Minibinder variants against a Chloroflexota DUF2190 family protein

Target, a DUF2190 family protein from Chloroflexota (possibly a single domain of it): MIPSFLLAKLYVKGSLKNTDSGFEFSLKNIIDSTMLIGIGPITAGAMNYEGESVALITADRTVNGPELSRNNPVPVRMGVPLKVAVAGDQLAAGAQKITVTATTSDIGKIKFDISDSVA

Starting design, a 68-residue minibinder: SNDRVLLRLARRFFRYLRRIGDGKIKPRHALSLANFFIRRLRRRGIRVTRRNARMLRRRFEELVAEAQ

Here is the predicted structure of the unmutated complex.
Amino acid sequence: MIPSFLLAKLYVKGSLKNTDSGFEFSLKNIIDSTMLIGIGPITAGAMNYEGESVALITADRTVNGPELSRNNPVPVRMGVPLKVAVAGDQLAAGAQKITVTATTSDIGKIKFDISDSVA
Amino acid sequence: SNDRVLLRLARRFFRYLRRIGDGKIKPRHALSLANFFIRRLRRRGIRVTRRNARMLRRRFEELVAEAQ
Repeated sequence: MIPSFLLAKLYVKGSLKNTDSGFEFSLKNIIDSTMLIGIGPITAGAMNYEGESVALITADRTVNGPELSRNNPVPVRMGVPLKVAVAGDQLAAGAQKITVTATTSDIGKIKFDISDSVA
Repeated sequence: SNDRVLLRLARRFFRYLRRIGDGKIKPRHALSLANFFIRRLRRRGIRVTRRNARMLRRRFEELVAEAQ
């Protein structure tokens, strides 16, 4: 519904990096407050990660993808960062395109791409 | 639900979206942005009739066209 190029602006440039168990990136809501009730799939190259491989990390809690629901949402307030951690293969160095799918309580399913370099 | 108030709110929201979108909003986006705005108003308890929705869709088409 919302144009994907606007959703891509949620991505915090420079935040895409590998971790011990996969990779992570941050989003910062600059459009409108909402509640996340689902996360995934997340695609990196040929790899597809369903919600069970994804965790949402805020200042006060970590919520795994299967725990998200209308009854257990993650609030996404204006200006507040949200970290997305994916358990899987580390990304190759260089340019990467990550496709993010999520479900919000107010506008439903959203899908957008982020692009950045991994060191 | 005053038409003038709704149109003022639409222009303000459009200006914000245009700024964060770096001027990349094109005519093909007008309807989806209008529908998002209408949904936003309804979530906030503002009544948007079928007539108001048609008016707002036309307004977003105008705002996008003027911004080209």

The site on the target has a greasy side, formed by Met1, Ile2, Pro3, helical Phe5 and Leu6, and loop residues Ile30 and Ile31, with Lys9 close by. Its other side is more polar, with Asp32, Ser33, Thr34, Ser105 and Asp106 near the strand residue Ile107. All structures and binding outcomes here are computed, not measured.

In the starting design, Tyr16 and Ile20 of the binder's first helix lie against target Ile30. In the following loop, Asp22 pairs with target Lys9, while Lys24 and Ile25 touch target Phe5. The second helix lays His29, Ser32, Leu33 and Phe36 along the greasy side and ends in arginines that reach target Asp32, Asp106 and Ile107. Each variant is made from, and compared with, the working design, meaning the best one so far. Mutations always refer to the binder.

Variant 1. In the presence of Ile20Tyr + Phe36Leu + Arg43Gly, predicted binding appears diminished. The variant has no reliable docked position, so only the old contacts can be read. Ile20 sits against target Leu6 and Ile30, Phe36 against target Ile2, Ile31 and Ile107, and Arg43 forms salt bridges with target Asp32 and Asp106. Glycine cannot make those bridges and tends to weaken helices, but any of the mutations could contribute. The starting design stays.

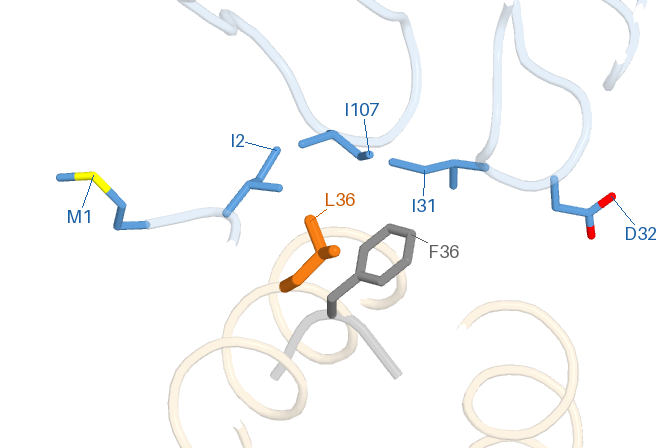
Phe36Leu near target Ile2, Ile31 and Ile107, with the old side chain gray, the new one orange and target residues blue. These views use one predicted model apiece and draw its polar contacts as dashes; only those that persist from model to model count as bonds in the text.

Variant 2. Arg18Trp + Lys24Glu + Phe36Tyr appears to improve predicted binding. Glu24 keeps the loop's contact with target Phe5 and adds a salt bridge to target Lys9, replacing a like charge with a complementary one. Tyr36 still rests on target Ile2 and Ile107 but loses Ile31. Position 18, in the first helix, has no lasting contact with either side chain. The new bridge is a plausible reason for the gain, though it is not tested alone. All three mutations enter the working design.

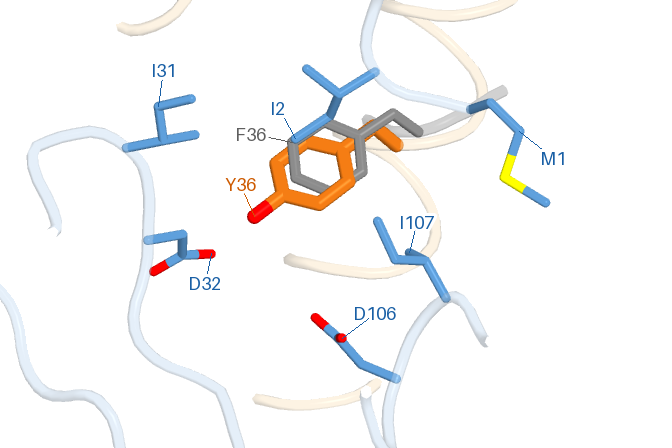
Phe36Tyr with target Ile2, Ile31, Asp32 and Ile107.

Variant 3. For His29Met + Ser32Ile + Arg40Glu, predicted affinity is far lower than that of the working design. The binder no longer settles into a clear pose. In the working design, His29 lies against target Pro3 and Phe5, Ser32 only grazes target Met1 and Pro3, and Arg40 pairs with target Asp32. Glu40 would put one acid next to another, making it the chemically obvious suspect, although the other mutations cannot be cleared. None is kept.

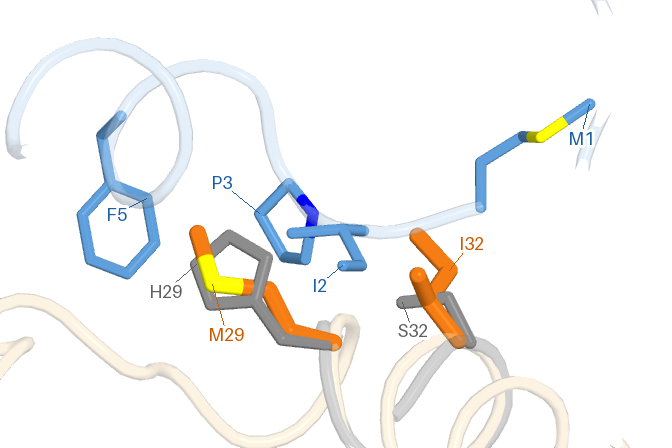
His29Met and Ser32Ile near target Met1, Pro3 and Phe5, with the variant laid onto the earlier design's pose.

Variant 4. Glu24Lys + Tyr36Leu + Glu61Arg leaves predicted binding about where it was. Lys24 still touches target Phe5 but gives up the bridge to target Lys9. The smaller Leu36 reaches target Ile2 and no longer Ile107. Position 61, in the third helix, makes no regular contact before or after. Binder Arg43 also stops packing against target Asp106, and binder Arg44 loses its bridge to target Asp32. The contacts do not explain why these losses cost so little. The working design is unchanged.

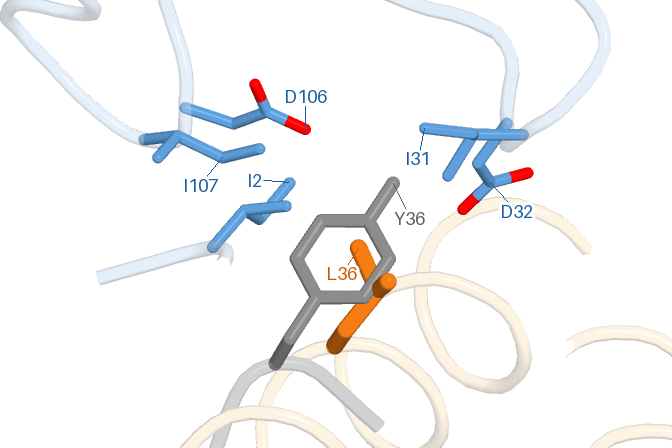
Tyr36Leu with target Ile2, Ile31 and Ile107.

Variant 5. For Asp22Thr + Leu33Arg + Tyr36Leu, the computed verdict is strongly detrimental. No dependable binding mode emerges. Asp22 has only a marginal contact with target Lys9 to lose, whereas Leu33 rests on target Pro3, a nonpolar surface that offers an arginine no opposite charge. Since Leu36 is tolerated in variant 4, the mutations at 22 and 33 are the likelier causes. The variant is dropped.

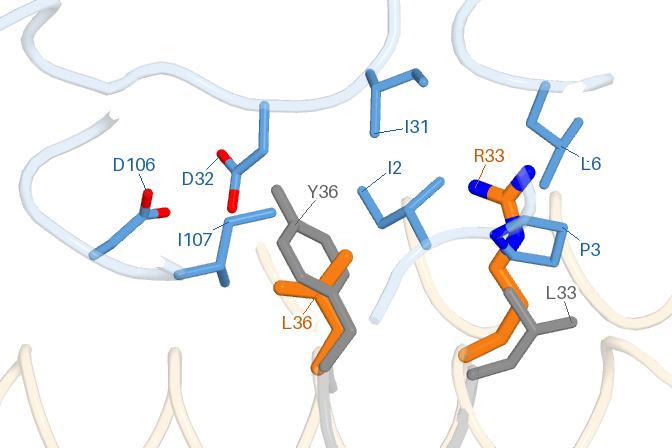
Tyr36Leu and Leu33Arg near target Ile2, Pro3, Leu6 and Ile107, with the variant laid onto the earlier design's pose.

Variant 6. The Ile25Val + Tyr36Arg + Arg40Glu variant is predicted to bind much worse than the working design. Its placement on the target is uncertain. Val25 shortens a loop side chain that touches target Phe5, Arg36 brings a charge to the spot between target Ile2 and Ile107, and Glu40 again reverses the charge facing target Asp32. Both variants carrying Glu40 fare badly, which suggests repulsion without proving it. Nothing carries forward.

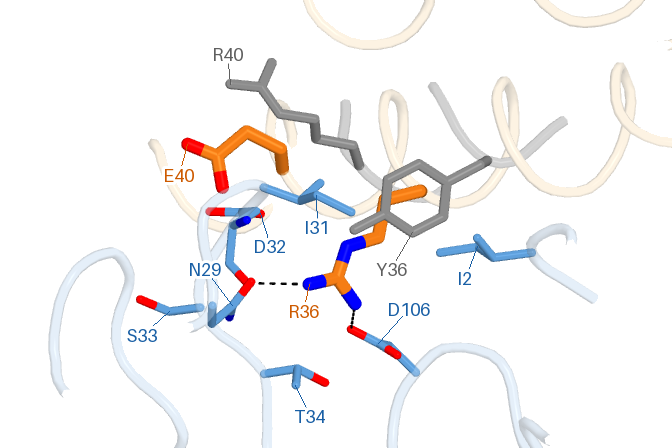
Tyr36Arg and Arg40Glu with target Ile2, Ile31, Asp32 and Asp106.

Variant 7. In the presence of Tyr16Phe + Glu24Asn + Arg43Gly, modelled binding appears greatly diminished. Again there is no trustworthy pose. Each mutation removes a group used in a polar contact: the Tyr16 hydroxyl that bonds to the backbone of target Ile30, the Glu24 charge that pairs with target Lys9, and the Arg43 side chain that bridges target Asp32 and Asp106. Gly43 is shared with variant 1, but is never tried alone. The working design stands.

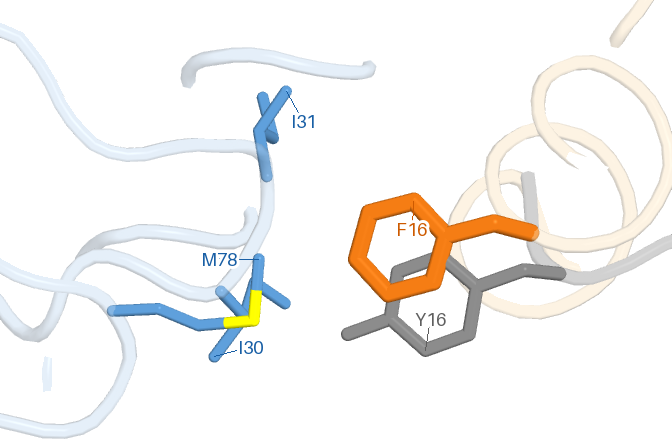
Tyr16Phe with target Ile30, Ile31 and Met78.

Variant 8. Glu24Lys + Pro27Leu + Tyr36Leu appears to have little effect on predicted binding. As in variant 4, the bridge to target Lys9 and the contact from position 36 to target Ile107 disappear, and binder Arg43 and Arg44 suffer the same losses. Binder Leu33 also comes off target Pro3. Position 27, early in the second helix, has no stable contact as proline or leucine. This second tie suggests that neither the Glu24 bridge nor a ring at 36 is essential. The mutations are not adopted.

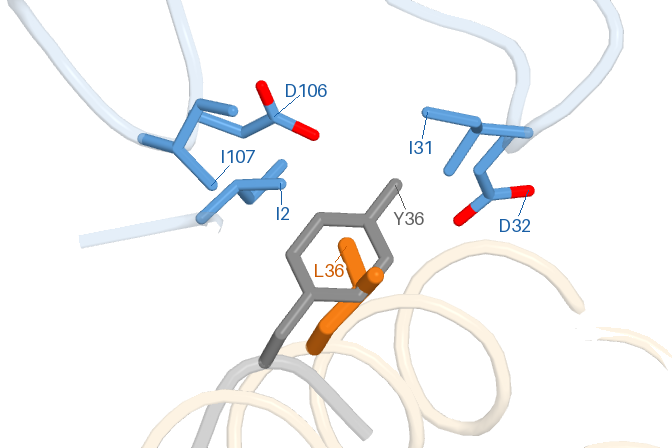
Tyr36Leu beside target Ile2, Asp106 and Ile107.

Variant 9. For Tyr16Lys, predicted affinity is higher than that of the working design. Tyr16 packs against target Ile30 and hydrogen bonds to its backbone, and Lys16 moves both interactions to target Ile31. Lysine plausibly suits this loop because its carbon chain can lie along an isoleucine while its amine reaches a backbone carbonyl. Binder Ile20 gains contacts with target Lys9 and Ile31, while binder Arg43 loses its bridge to target Asp106. This single mutation earns the credit and joins the working design.

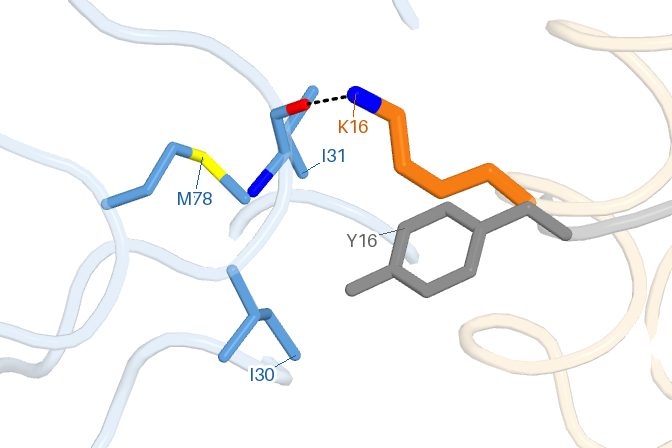
Tyr16Lys with target Ile30, Ile31 and Met78.

Variant 10. Lys16Gln + Ser32Ile + Arg43Lys impairs predicted binding. Gln16 hydrogen bonds to the backbone of target Ile30 and Ile31 but stops packing against Ile31. Ile32 rests on target Pro3, which serine only brushes. Lys43 keeps arginine's backbone bond to target Ser105 and its packing against target Asp106, but loses the bond to the Asp106 backbone. Binder Arg40 gains a bridge to that aspartate. The losses at 16 or 43 may outweigh the gains, and the variant is set aside.

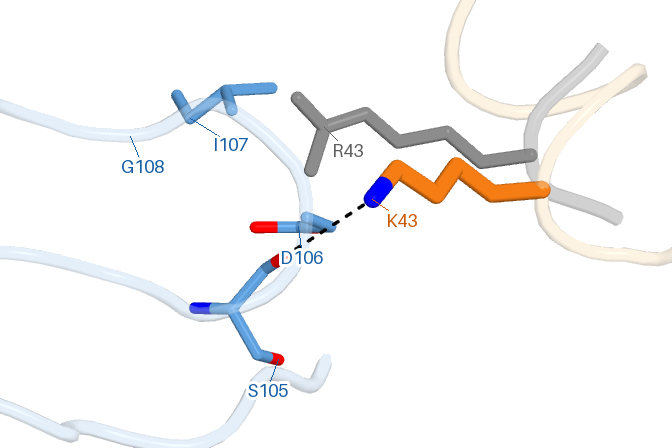
Arg43Lys with target Ser105, Asp106 and Ile107.

Variant 11. For Lys16Met + Glu24Arg + Arg59Lys, the computed verdict is detrimental. Met16 retains the packing against target Ile31 but lacks the backbone hydrogen bond. Arg24 still touches target Phe5, with no bridge to target Lys9, and position 59 in the third helix has no consistent contact either way. Together with variant 10, this hints that position 16 does best with both packing and a hydrogen bond, though neither variant isolates it. The working design is retained.

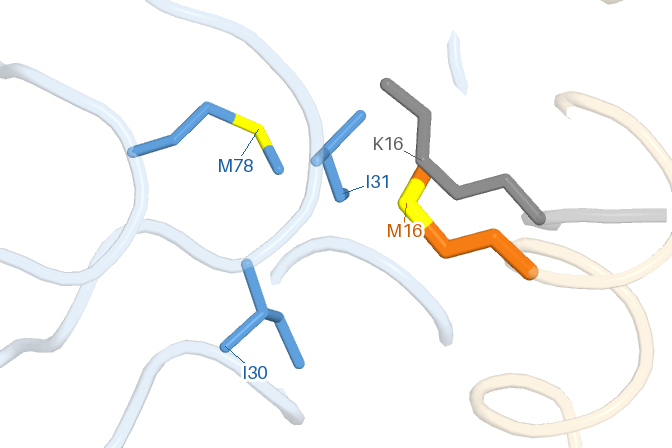
Lys16Met with target Ile30, Ile31 and Met78.

Variant 12. The Lys16Gly + Glu24Asp + Arg40Tyr variant is predicted to bind far worse than the working design. It finds no convincing position on the target. Gly16 removes the side chain that holds target Ile31, Asp24 keeps its charge but has less reach toward target Phe5 and Lys9, and Tyr40 cannot replace the salt bridge to target Asp32. The blame cannot be divided, and all three are discarded.

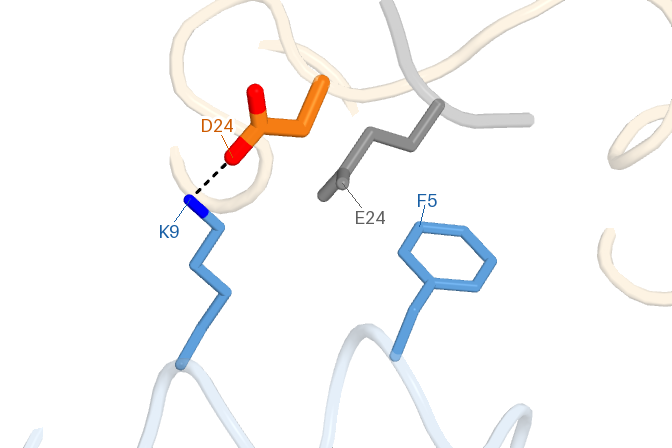
Glu24Asp with target Phe5 and Lys9.

Variant 13. In the presence of Ser32Glu, predicted binding appears diminished. Serine only skims target Met1 and Pro3, whereas glutamate packs against Pro3, so added contact is not enough. A likely reason is that the carboxylate sits against a nonpolar ring, partly shielded from water and with no salt bridge in return. Serine stays in the working design.

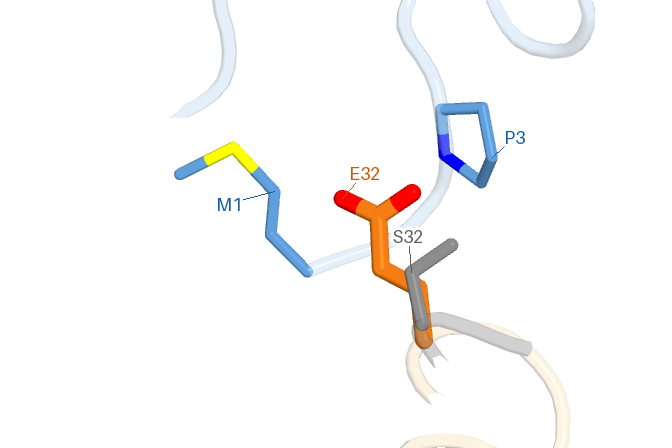
Ser32Glu with target Met1 and Pro3.

Variant 14. Ile25Trp + Ser32Met + Arg43Tyr appears to improve predicted binding. Where Ile25 touches only target Phe5, the broad Trp25 ring covers target Pro3, Phe5 and Leu6. Met32 lies across target Met1, Ile2 and Pro3. Tyr43 trades arginine's backbone bonds for a hydrogen bond to target Ser105, and packs against target Ser105 and Asp106. Elsewhere, binder Tyr36 picks up target Ile31, and binder Arg40 gains a bond to the target Ser33 backbone and a bridge to target Asp106. Binder His29 and Leu33 leave target Pro3. Wider nonpolar coverage probably helps, but the credit belongs to the set, which enters the working design.

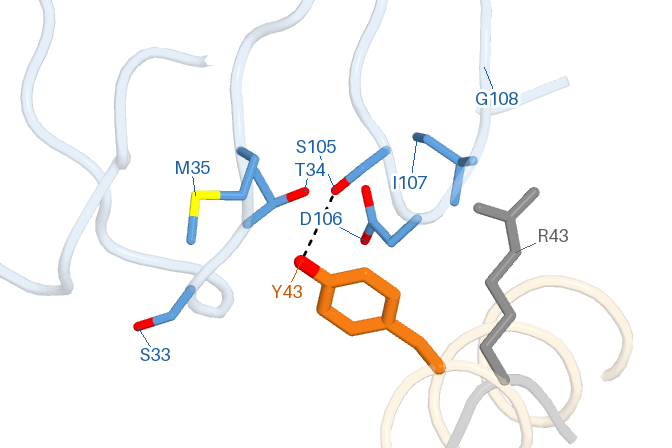
Arg43Tyr with target Thr34, Ser105 and Asp106.

Variant 15. For Met32Ile, predicted affinity is higher than that of the working design. Isoleucine keeps only the contact with target Pro3, giving up Met1 and Ile2, so the contacts do not explain the gain. A compact, less flexible side chain may simply fit the proline at lower cost. The result also suggests that Ile32 is not what holds back variants 3 and 10. It is carried forward.

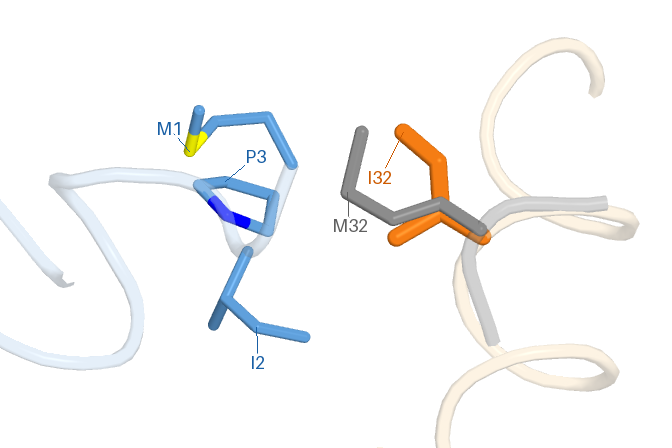
Met32Ile with target Met1, Ile2 and Pro3.

Variant 16. Tyr43Lys sharply impairs predicted binding. In the working design, Tyr43 lies against target Thr34, Ser105 and Asp106 and hydrogen bonds to Ser105. Lysine keeps only the packing against Asp106. Binder Lys16 also stops packing against target Ile31, and binder Arg40 loses its bond to the target Ser33 backbone. Despite the nearby acid, this spot seems to prefer a broad ring with a hydroxyl over lysine's positive charge, perhaps because the ring steadies the wider interface. Tyr43 stays.

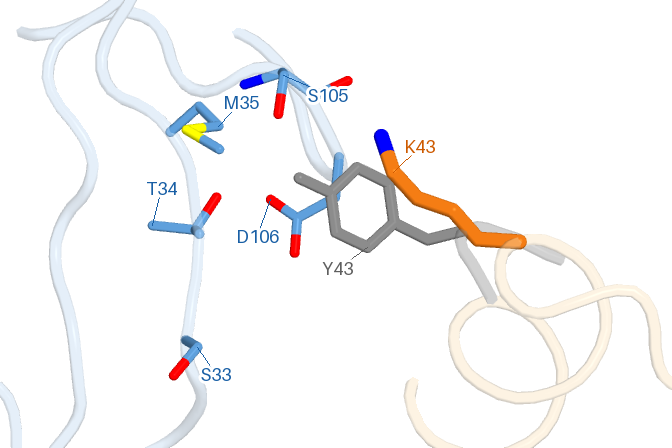
Tyr43Lys with target Thr34, Ser105 and Asp106.

The best design overall is variant 15, which carries Tyr16Lys + Arg18Trp + Lys24Glu + Ile25Trp + Ser32Ile + Phe36Tyr + Arg43Tyr. It is predicted to bind far better than the starting design, and its interface is modelled with confidence.

Final design: SNDRVLLRLARRFFRKLWRIGDGEWKPRHALILANYFIRRLRYRGIRVTRRNARMLRRRFEELVAEAQ

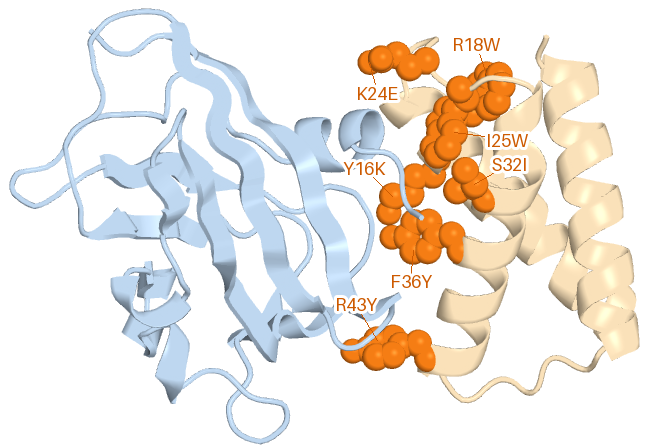
The whole final complex, with the target pale blue, the binder pale orange and the side chains that differ from the start as orange spheres.

On the target's greasy side, the predictions favor nonpolar cover. Binder Ile20 spans target Leu6, Lys9, Ile30 and Ile31, Trp25 covers target Pro3, Phe5 and Leu6, and Tyr36 lies on target Ile2, Ile31 and Ile107, although leucine is tolerated at 36 in some combinations. Binder Glu24 and His29 flank target Phe5, and the Glu24 bridge to target Lys9 is absent from the final interface. Single mutations support isoleucine at 32, against target Pro3, and lysine at 16, where it both packs against target Ile31 and bonds to its backbone.

On the polar side, the predictions favor tyrosine at 43, lying over target Thr34, Ser105 and Asp106, with arginines around it. Binder Arg40 bridges target Asp32 and Asp106, Arg44 pairs with target Asp32, and Arg39 bonds to the backbone of target Asp106 and Ile107. The clearest things to avoid are glutamate at 32 and lysine in place of Tyr43. Variants with several mutations also argue, less directly, against replacing Arg40, against glycine at 16 or 43, and against arginine at 33 or 36, where the target offers mostly nonpolar surface.